User: A phenylalanine sits among acidic residues on a helix of HmoA, a heme-degrading monooxygenase from Fodinibius. A nanobody is modelled against that helix and the neighbouring strands.

Target: MKKSAQQINDLINRDSSVYSATFIFRVKNHDLEFERLNDIIDQVANSNAGFLGKEGWSNNEENKKSVVYYWDSIDALKTFSNHPDHQKAKKNYKKWYNGYEVIISKVLTFKSDNGL

Starting nanobody: DVQLVESGGGLVQAGGSLRVSCAASGRTSSLYKMGWFRQAPGKEREFVAAINLSDFFEYYADSVKGRFTISRDSAKNTVYLQMNSLKPEDTAVYYCAAQLARRYGPYTDLEAYAYWGQGTQVTVSS

Computed backbone of the complex, before any changes:
């Protein structure tokens, strides 16, 4: 995470919107081509001033992964999603995934004991 | 400066399982990827598995896919390699390695890794 739970809650409490984008994937194959695109996509997120951070999780028994991105505005999220290299990865996703879900949410609260 | 310390190596019978660990210390916030390489006697050091610390995507050598799993514990700055269905050809010294966020490259490229551990021996008996 780029921002702490307290920093995110401070944004929420100041009547600023915080959004999350959750991507869930069933992994097929991640190769050098996927890595190269993913490194570019990661740099695009980190260069966006509205990017608050991301967290990733794996369920290896079901061969699934989840990545959650946090944004301080819907416009920042849309700019990230519409980036040409991100669109290129989306167009070719079947090379690397057998399935996916995308969930866009407004964050109402963010609680943490900082143990993660 | 970053230090990497492997542990968990040992002797195991073919078909068995073993988990090796890599504890990272120092300026660990500067790290972008961590991985495992191995070197058998008389052979070149070869890629085994890597994890991107930013998004947790995992990458595997074809020879270990389905048998080995890389994972991390970010609270402890530790990366694990769970090795199942071990074969005699998995016998090697296993090295932990890390790439910097400011200077990274392909997960298979030895020169992309700025920091290396001392290695831990894994021996698989027939």
């Amino acid at each position: 995470m780029k921002k702490s739970a307290q920093q995110i809650n401070d944004l929420i409490n100041r009547d600023s919107s915080v959004y999350s984008a959750t991507f869930i994937f069933r992994v097929k194959n991640h190769d050098l081509e996927f890595e190269r695109l993913n490194d570019i996509i990661d740099q695009v997120a980190n260069s966006n001033a509205g990017f608050l951070g991301k967290e990733g999780w794996s369920n290896n028994e079901e061969n699934k992964k989840s990545v959650v991105y946090y944004w301080d505005s819907i416009d920042a999220l849309k700019t990230f999603s519409n980036h040409p290299d991100h669109q290129k990865a989306k167009k070719n996703y079947k090379k690397w995934y057998n399935g996916y879900e995308v969930i866009i949410s407004k964050v109402l609260t963010f609680k943490s004991d900082n143990g993660l | 400066d970053v230090q990497l310390v492997e542990s968990g190596g040992g002797l195991v019978q073919a078909g068995g399982s073993l988990r090796v660990s890599c504890a990272a210390s120092g300026r660990t916030s500067s790290l972008y990827k961590m991985g495992w390489f191995r070197q058998a006697p008389g052979k070149e050091r070869e890629f085994v598995a890597a994890i991107n610390l930013s998004d947790f995507f995992e990458y595997y050598a074809d020879s270990v896919k389905g048998r080995f799993t890389i994972s991390r514990d970010s609270a402890k700055n530790t990366v694990y390699l769970q090795m199942n269905s071990l074969k005699p050809e998995d016998t090697a010294v296993y090295y932990c390695a890390a790439q910097l966020a400011r200077r990274y490259g392909p997960y298979t490229d030895l020169e992309a890794y700025a920091y290396w551990g001392q290695g831990t021996q894994v021996t698989v008996s027939s």

How should I read the results?

Expert: All structures and binding effects are computed, and none is measured. Numbering runs sequentially along each chain, with no antibody scheme. Each variant is compared with the parent sequence, the best design up to that point.

User: The binder's Ser54, in CDR2, hydrogen-bonds to the target's Asp42 and Lys54. Does S54P gain or lose affinity?

Expert: It is predicted to lose a great deal, and no reliable complex emerges. Proline removes the hydroxyl and constrains the backbone, which may distort the loop.

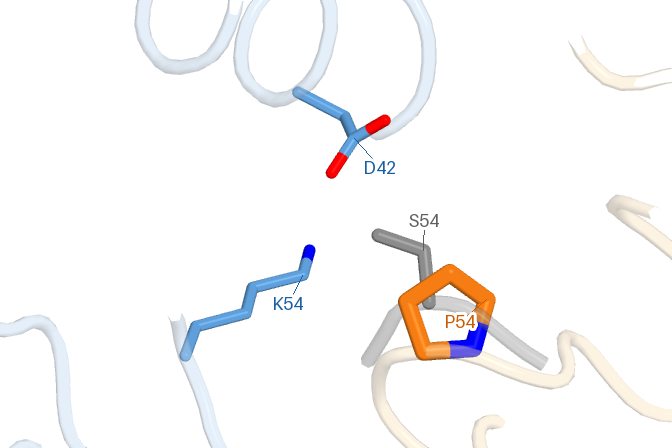
S54P beside the target's Asp42 and Lys54, with the old side chain gray, the new one orange and target residues blue. These views use one predicted model apiece and draw its polar contacts as dashes; a bond that most other predictions lack is treated as absent in the text.

User: Lys33, in the binder's CDR1, forms salt bridges with the target's Glu35 and Asp39. Does K33Y help, hurt or do neither?

Expert: It hurts badly in the prediction, leaving the binding mode uncertain. An uncharged ring presumably cannot satisfy the two carboxylates.

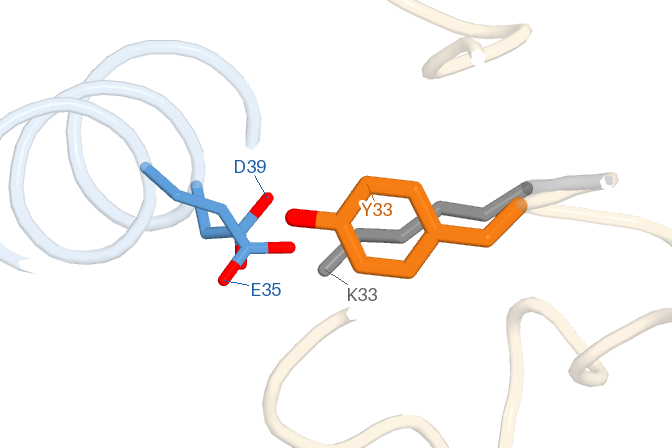
K33Y overlaid on the parent's pose, with the target's Glu35 and Asp39.

User: Is K33H, replacing the same bridging lysine, a neutral change?

Expert: No, it is computed to be strongly detrimental, with no dependable placement. Histidine is shorter and mostly uncharged, so it probably cannot bridge the acids either.

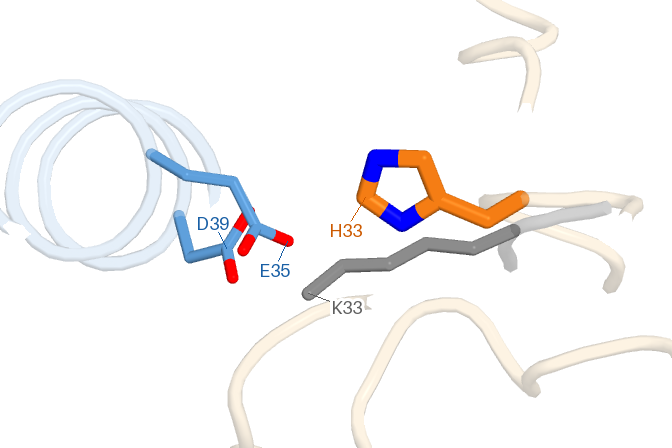
K33H with the target's Glu35 and Asp39.

User: The binder's Tyr107, in CDR3, rests against the target's Asp31, Leu32 and Glu35, and its backbone hydrogen-bonds to Glu35. Can Y107N be regarded as beneficial?

Expert: No, it is predicted to be detrimental. Asn107 keeps the Glu35 contacts and adds a hydrogen bond there, but leaves Asp31 and Leu32. Elsewhere, CDR2 gains contacts with the target's strands, while the binder's Ser54 and Tyr104 lose hydrogen bonds to Asp42 and Gln43. A small amide may support the loop less well than a ring.

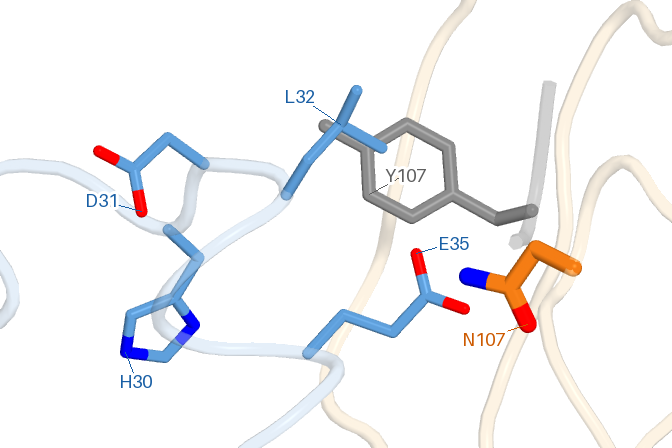
Y107N with the target's His30, Asp31, Leu32 and Glu35.

User: Is Y107F, which drops that tyrosine's hydroxyl, a poorer binder than the parent sequence?

Expert: No, it is modelled as about equivalent, so Tyr107 stays. Phe107 retains the packing and backbone bond with Glu35. The Asp31 and Leu32 contacts and the bond from Ser54 to Asp42 all disappear, which suggests that they matter less than the ring itself.

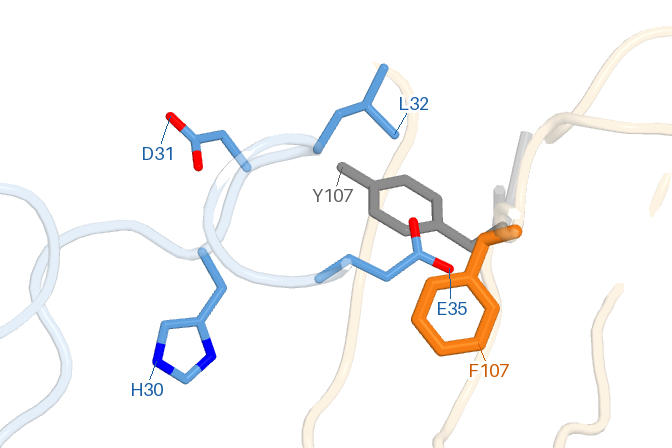
Y107F with the target's His30, Asp31, Leu32 and Glu35.

User: Does Y107W, on that same patch around Glu35, gain or lose affinity?

Expert: It loses heavily in the prediction and finds no convincing orientation. The larger indole may not fit where a single ring does.

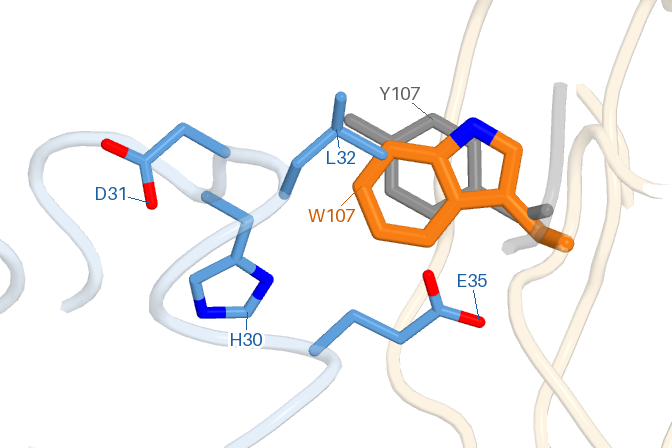
Y107W with the target's His30, Asp31, Leu32 and Glu35.

User: The binder's Tyr59, in CDR2, lies against the target's His30, Phe34 and Glu35. How would you rate Y59H?

Expert: It is expected to hurt greatly, and the complex cannot be modelled with confidence. A smaller, more polar ring probably covers Phe34 poorly.

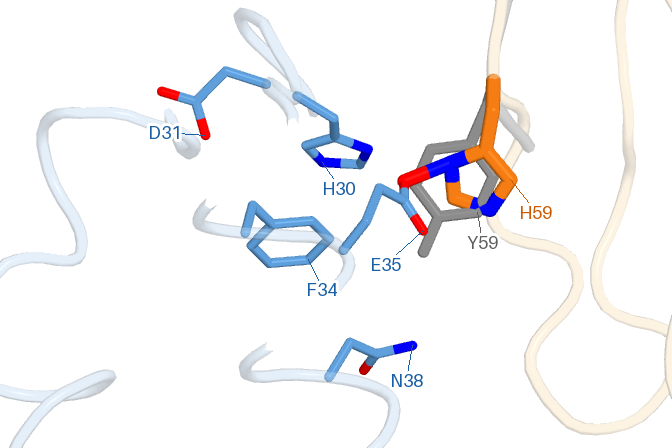
Y59H with the target's His30, Asp31, Phe34, Glu35 and Asn38.

User: Gly105, in the binder's CDR3, only grazes the target's Glu35. Is G105N neutral for binding?

Expert: No, it is predicted to be detrimental. Asn105 merely brushes Glu35 and Asp39. The binder's Asn52 gains a hydrogen bond to Asp42 and its Asp55 meets Val67, but Ser54 and Tyr104 lose their bonds to Asp42 and Gln43. Glycine may allow a loop shape that positions the adjacent Tyr104.

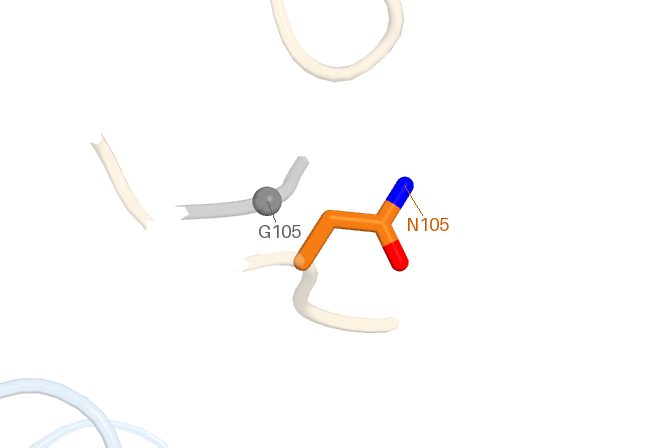
G105N, with no target residue close enough to be drawn.

User: That Tyr104 leans on the target's Asp39 as well as hydrogen-bonding to Gln43. Can Y104F be counted as beneficial?

Expert: No, it is computed to be highly detrimental, with no trustworthy arrangement of the two chains. Only the hydroxyl is removed, so its bond to Gln43 is probably important.

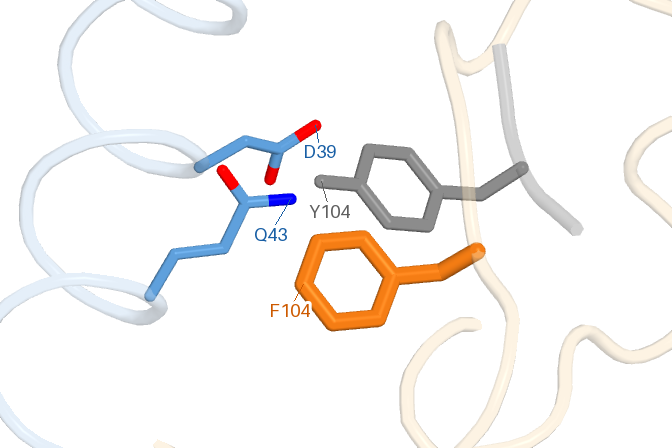
Y104F with the target's Asp39 and Gln43.

User: The binder's Phe56, in CDR2, sits against the target's strand residues Glu55 and Gly56. Is the F56D variant a poorer binder?

Expert: Yes, a far poorer one by prediction, with no settled binding mode. The new carboxylate may be repelled by the target's Glu55.

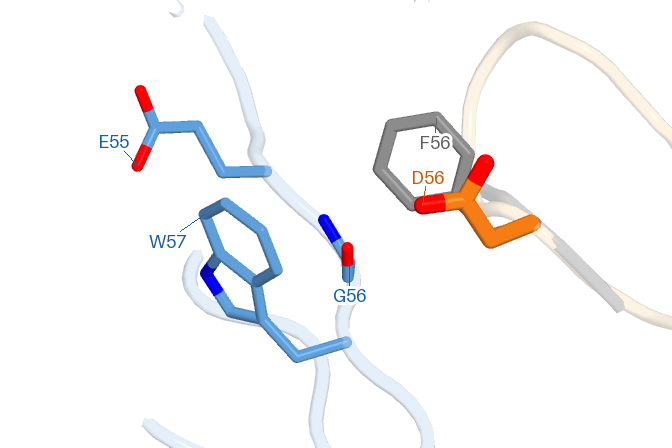
F56D overlaid on the parent's pose, with the target's Glu55, Gly56 and Trp57.

User: Back at the binder's Lys33, paired with Glu35 and Asp39, does K33R gain or lose affinity?

Expert: It is predicted to lose much of it, and its placement is unreliable. Arginine keeps the charge, so charge alone seems insufficient. With tyrosine and histidine also disfavored, the site probably needs lysine's slender chain and compact positive tip.

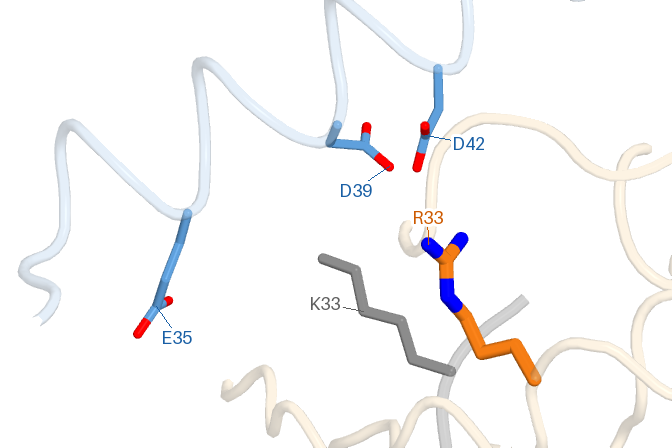
K33R with the target's Glu35, Asp39 and Asp42.

User: How would you rate F56N, which replaces the ring lying on the target's Glu55 and Gly56?

Expert: It helps in the prediction, and this variant becomes the parent sequence. Asn56 hydrogen-bonds to the backbone of the target's Gly56. The binder's Glu58 also gains a hydrogen bond to Asn60, and its Ser74 one to the backbone of Leu116. Unlike aspartate, asparagine is uncharged and can donate a hydrogen bond, which likely suits this strand.

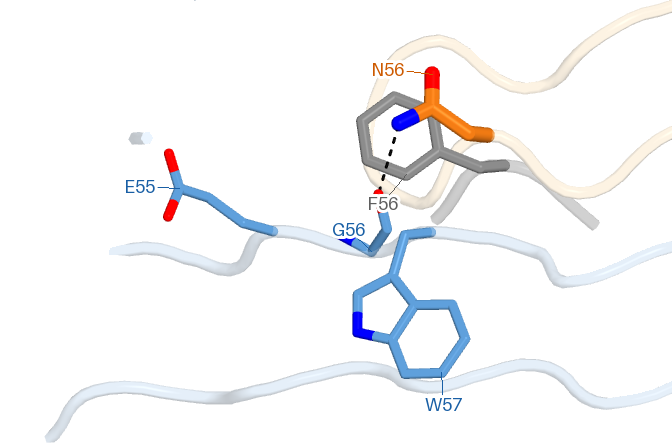
F56N with the target's Glu55, Gly56 and Trp57.

User: In this parent, the binder's Phe57 nestles among the target's Phe25, Phe34, Asn38 and Lys65. Is F57N a neutral change?

Expert: No, it is modelled as severely detrimental, yielding no credible complex. This position faces aromatic side chains, and a small amide probably leaves their nonpolar surface uncovered.

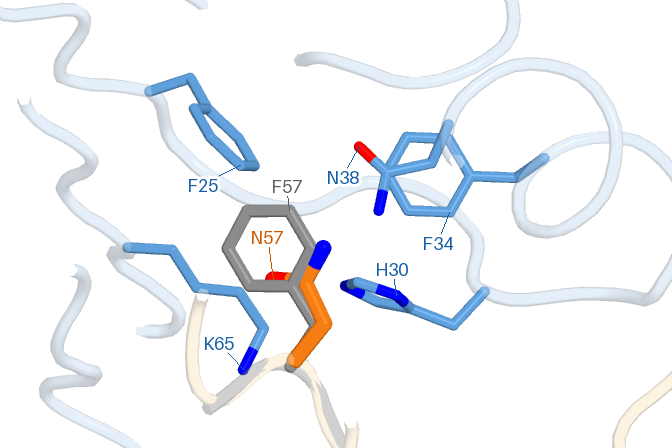
F57N overlaid on the parent's pose, with the target's Phe25, His30, Phe34, Asn38 and Lys65.

User: With Asn56 in place, can Y107W, replacing the tyrosine on the target's Leu32 and Glu35, be regarded as beneficial?

Expert: No, it is again predicted to be strongly detrimental, with an uncertain pose. The CDR2 substitution apparently makes no extra room for an indole here.

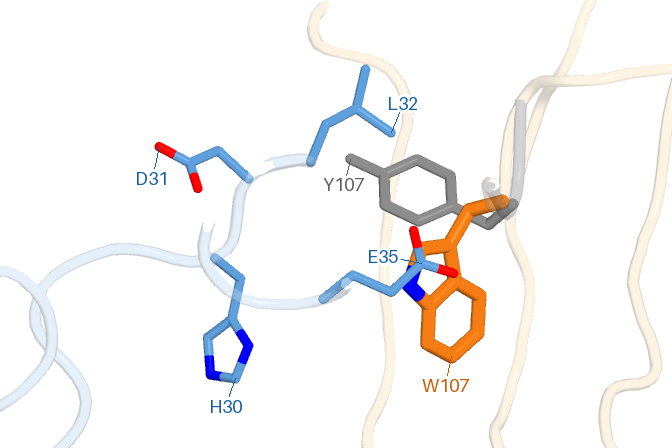
Y107W overlaid on the parent's pose, with the target's His30, Asp31, Leu32 and Glu35.

User: The binder's Tyr32, in CDR1, hydrogen-bonds to the target's Asp39 and Asp42 and lies against the latter. Is the Y32F variant a poorer binder than the parent sequence?

Expert: Yes, it is expected to be much poorer. Phe32 makes only glancing contact with the target's Ser58 and Lys65, on another part of the site. The binder's Ser54 and Glu58 also lose their bonds to Asp42 and Asn60. The hydroxyl probably anchors the nanobody to the acidic helix.

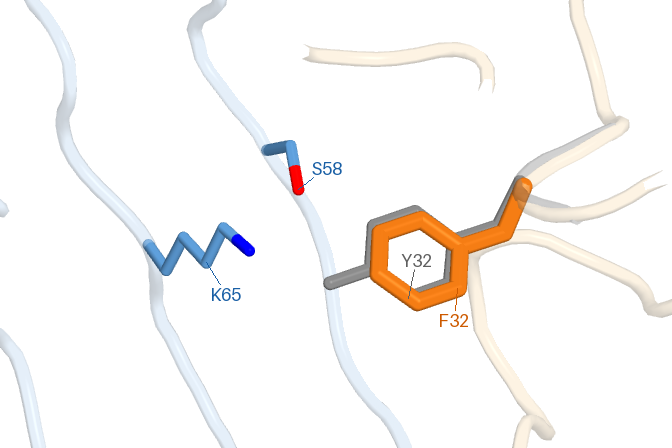
Y32F with the target's Ser58 and Lys65, the parent overlaid on the variant's pose.

User: The binder's Glu58, in CDR2, hydrogen-bonds to the target's Asn60. Does E58D gain or lose affinity?

Expert: It gains predicted affinity and is carried forward. Asp58 trades the Asn60 bond for a salt bridge with the target's Lys65, a pairing Glu58 has in the starting design. The backbone of the binder's Asn56 also gains a hydrogen bond to that lysine. The shorter acid may hold Lys65 where both can reach it.

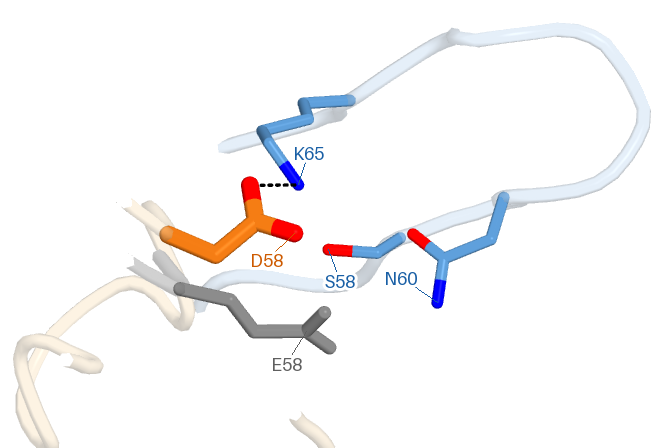
E58D with the target's Ser58, Asn60 and Lys65.

User: Which design comes out best overall?

Expert: F56N+E58D, which is predicted to bind far better than the start and has a confidently modelled interface.

Its sequence: DVQLVESGGGLVQAGGSLRVSCAASGRTSSLYKMGWFRQAPGKEREFVAAINLSDNFDYYADSVKGRFTISRDSAKNTVYLQMNSLKPEDTAVYYCAAQLARRYGPYTDLEAYAYWGQGTQVTVSS

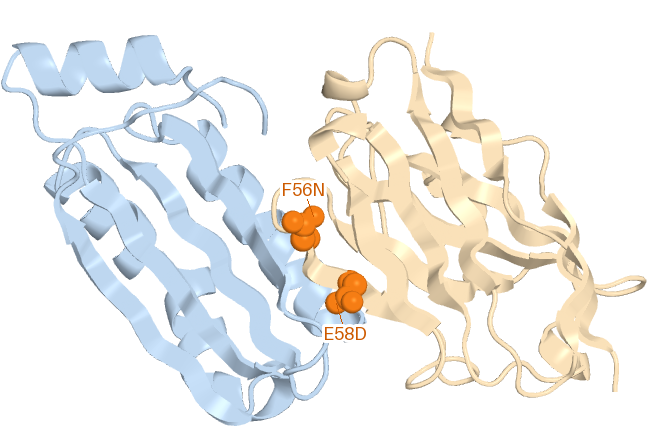
The whole final complex, with the target pale blue, the binder pale orange and the side chains that differ from the start as orange spheres.

User: What does this target want from a binder?

Expert: Along the acidic helix, the predictions favor lysine at binder position 33, between Glu35 and Asp39, and tyrosine hydroxyls at 32 and 104, reaching Asp39, Asp42 and Gln43. Around the target's Phe34, they favor the binder's Phe57 and Tyr59. Position 107 suits a single aromatic ring, tyrosine or phenylalanine, against Glu35. Toward the strands, they favor a neutral amide at 56 for the target's backbone and a short acid at 58 for its Lys65.

In the binder, they argue against proline at 54, asparagine in place of Gly105, a negative charge at 56, and tryptophan or asparagine at 107. Smaller polar residues at 57 and 59 are also disfavored, as are swaps that look conservative: arginine for Lys33, and phenylalanine for Tyr32 or Tyr104.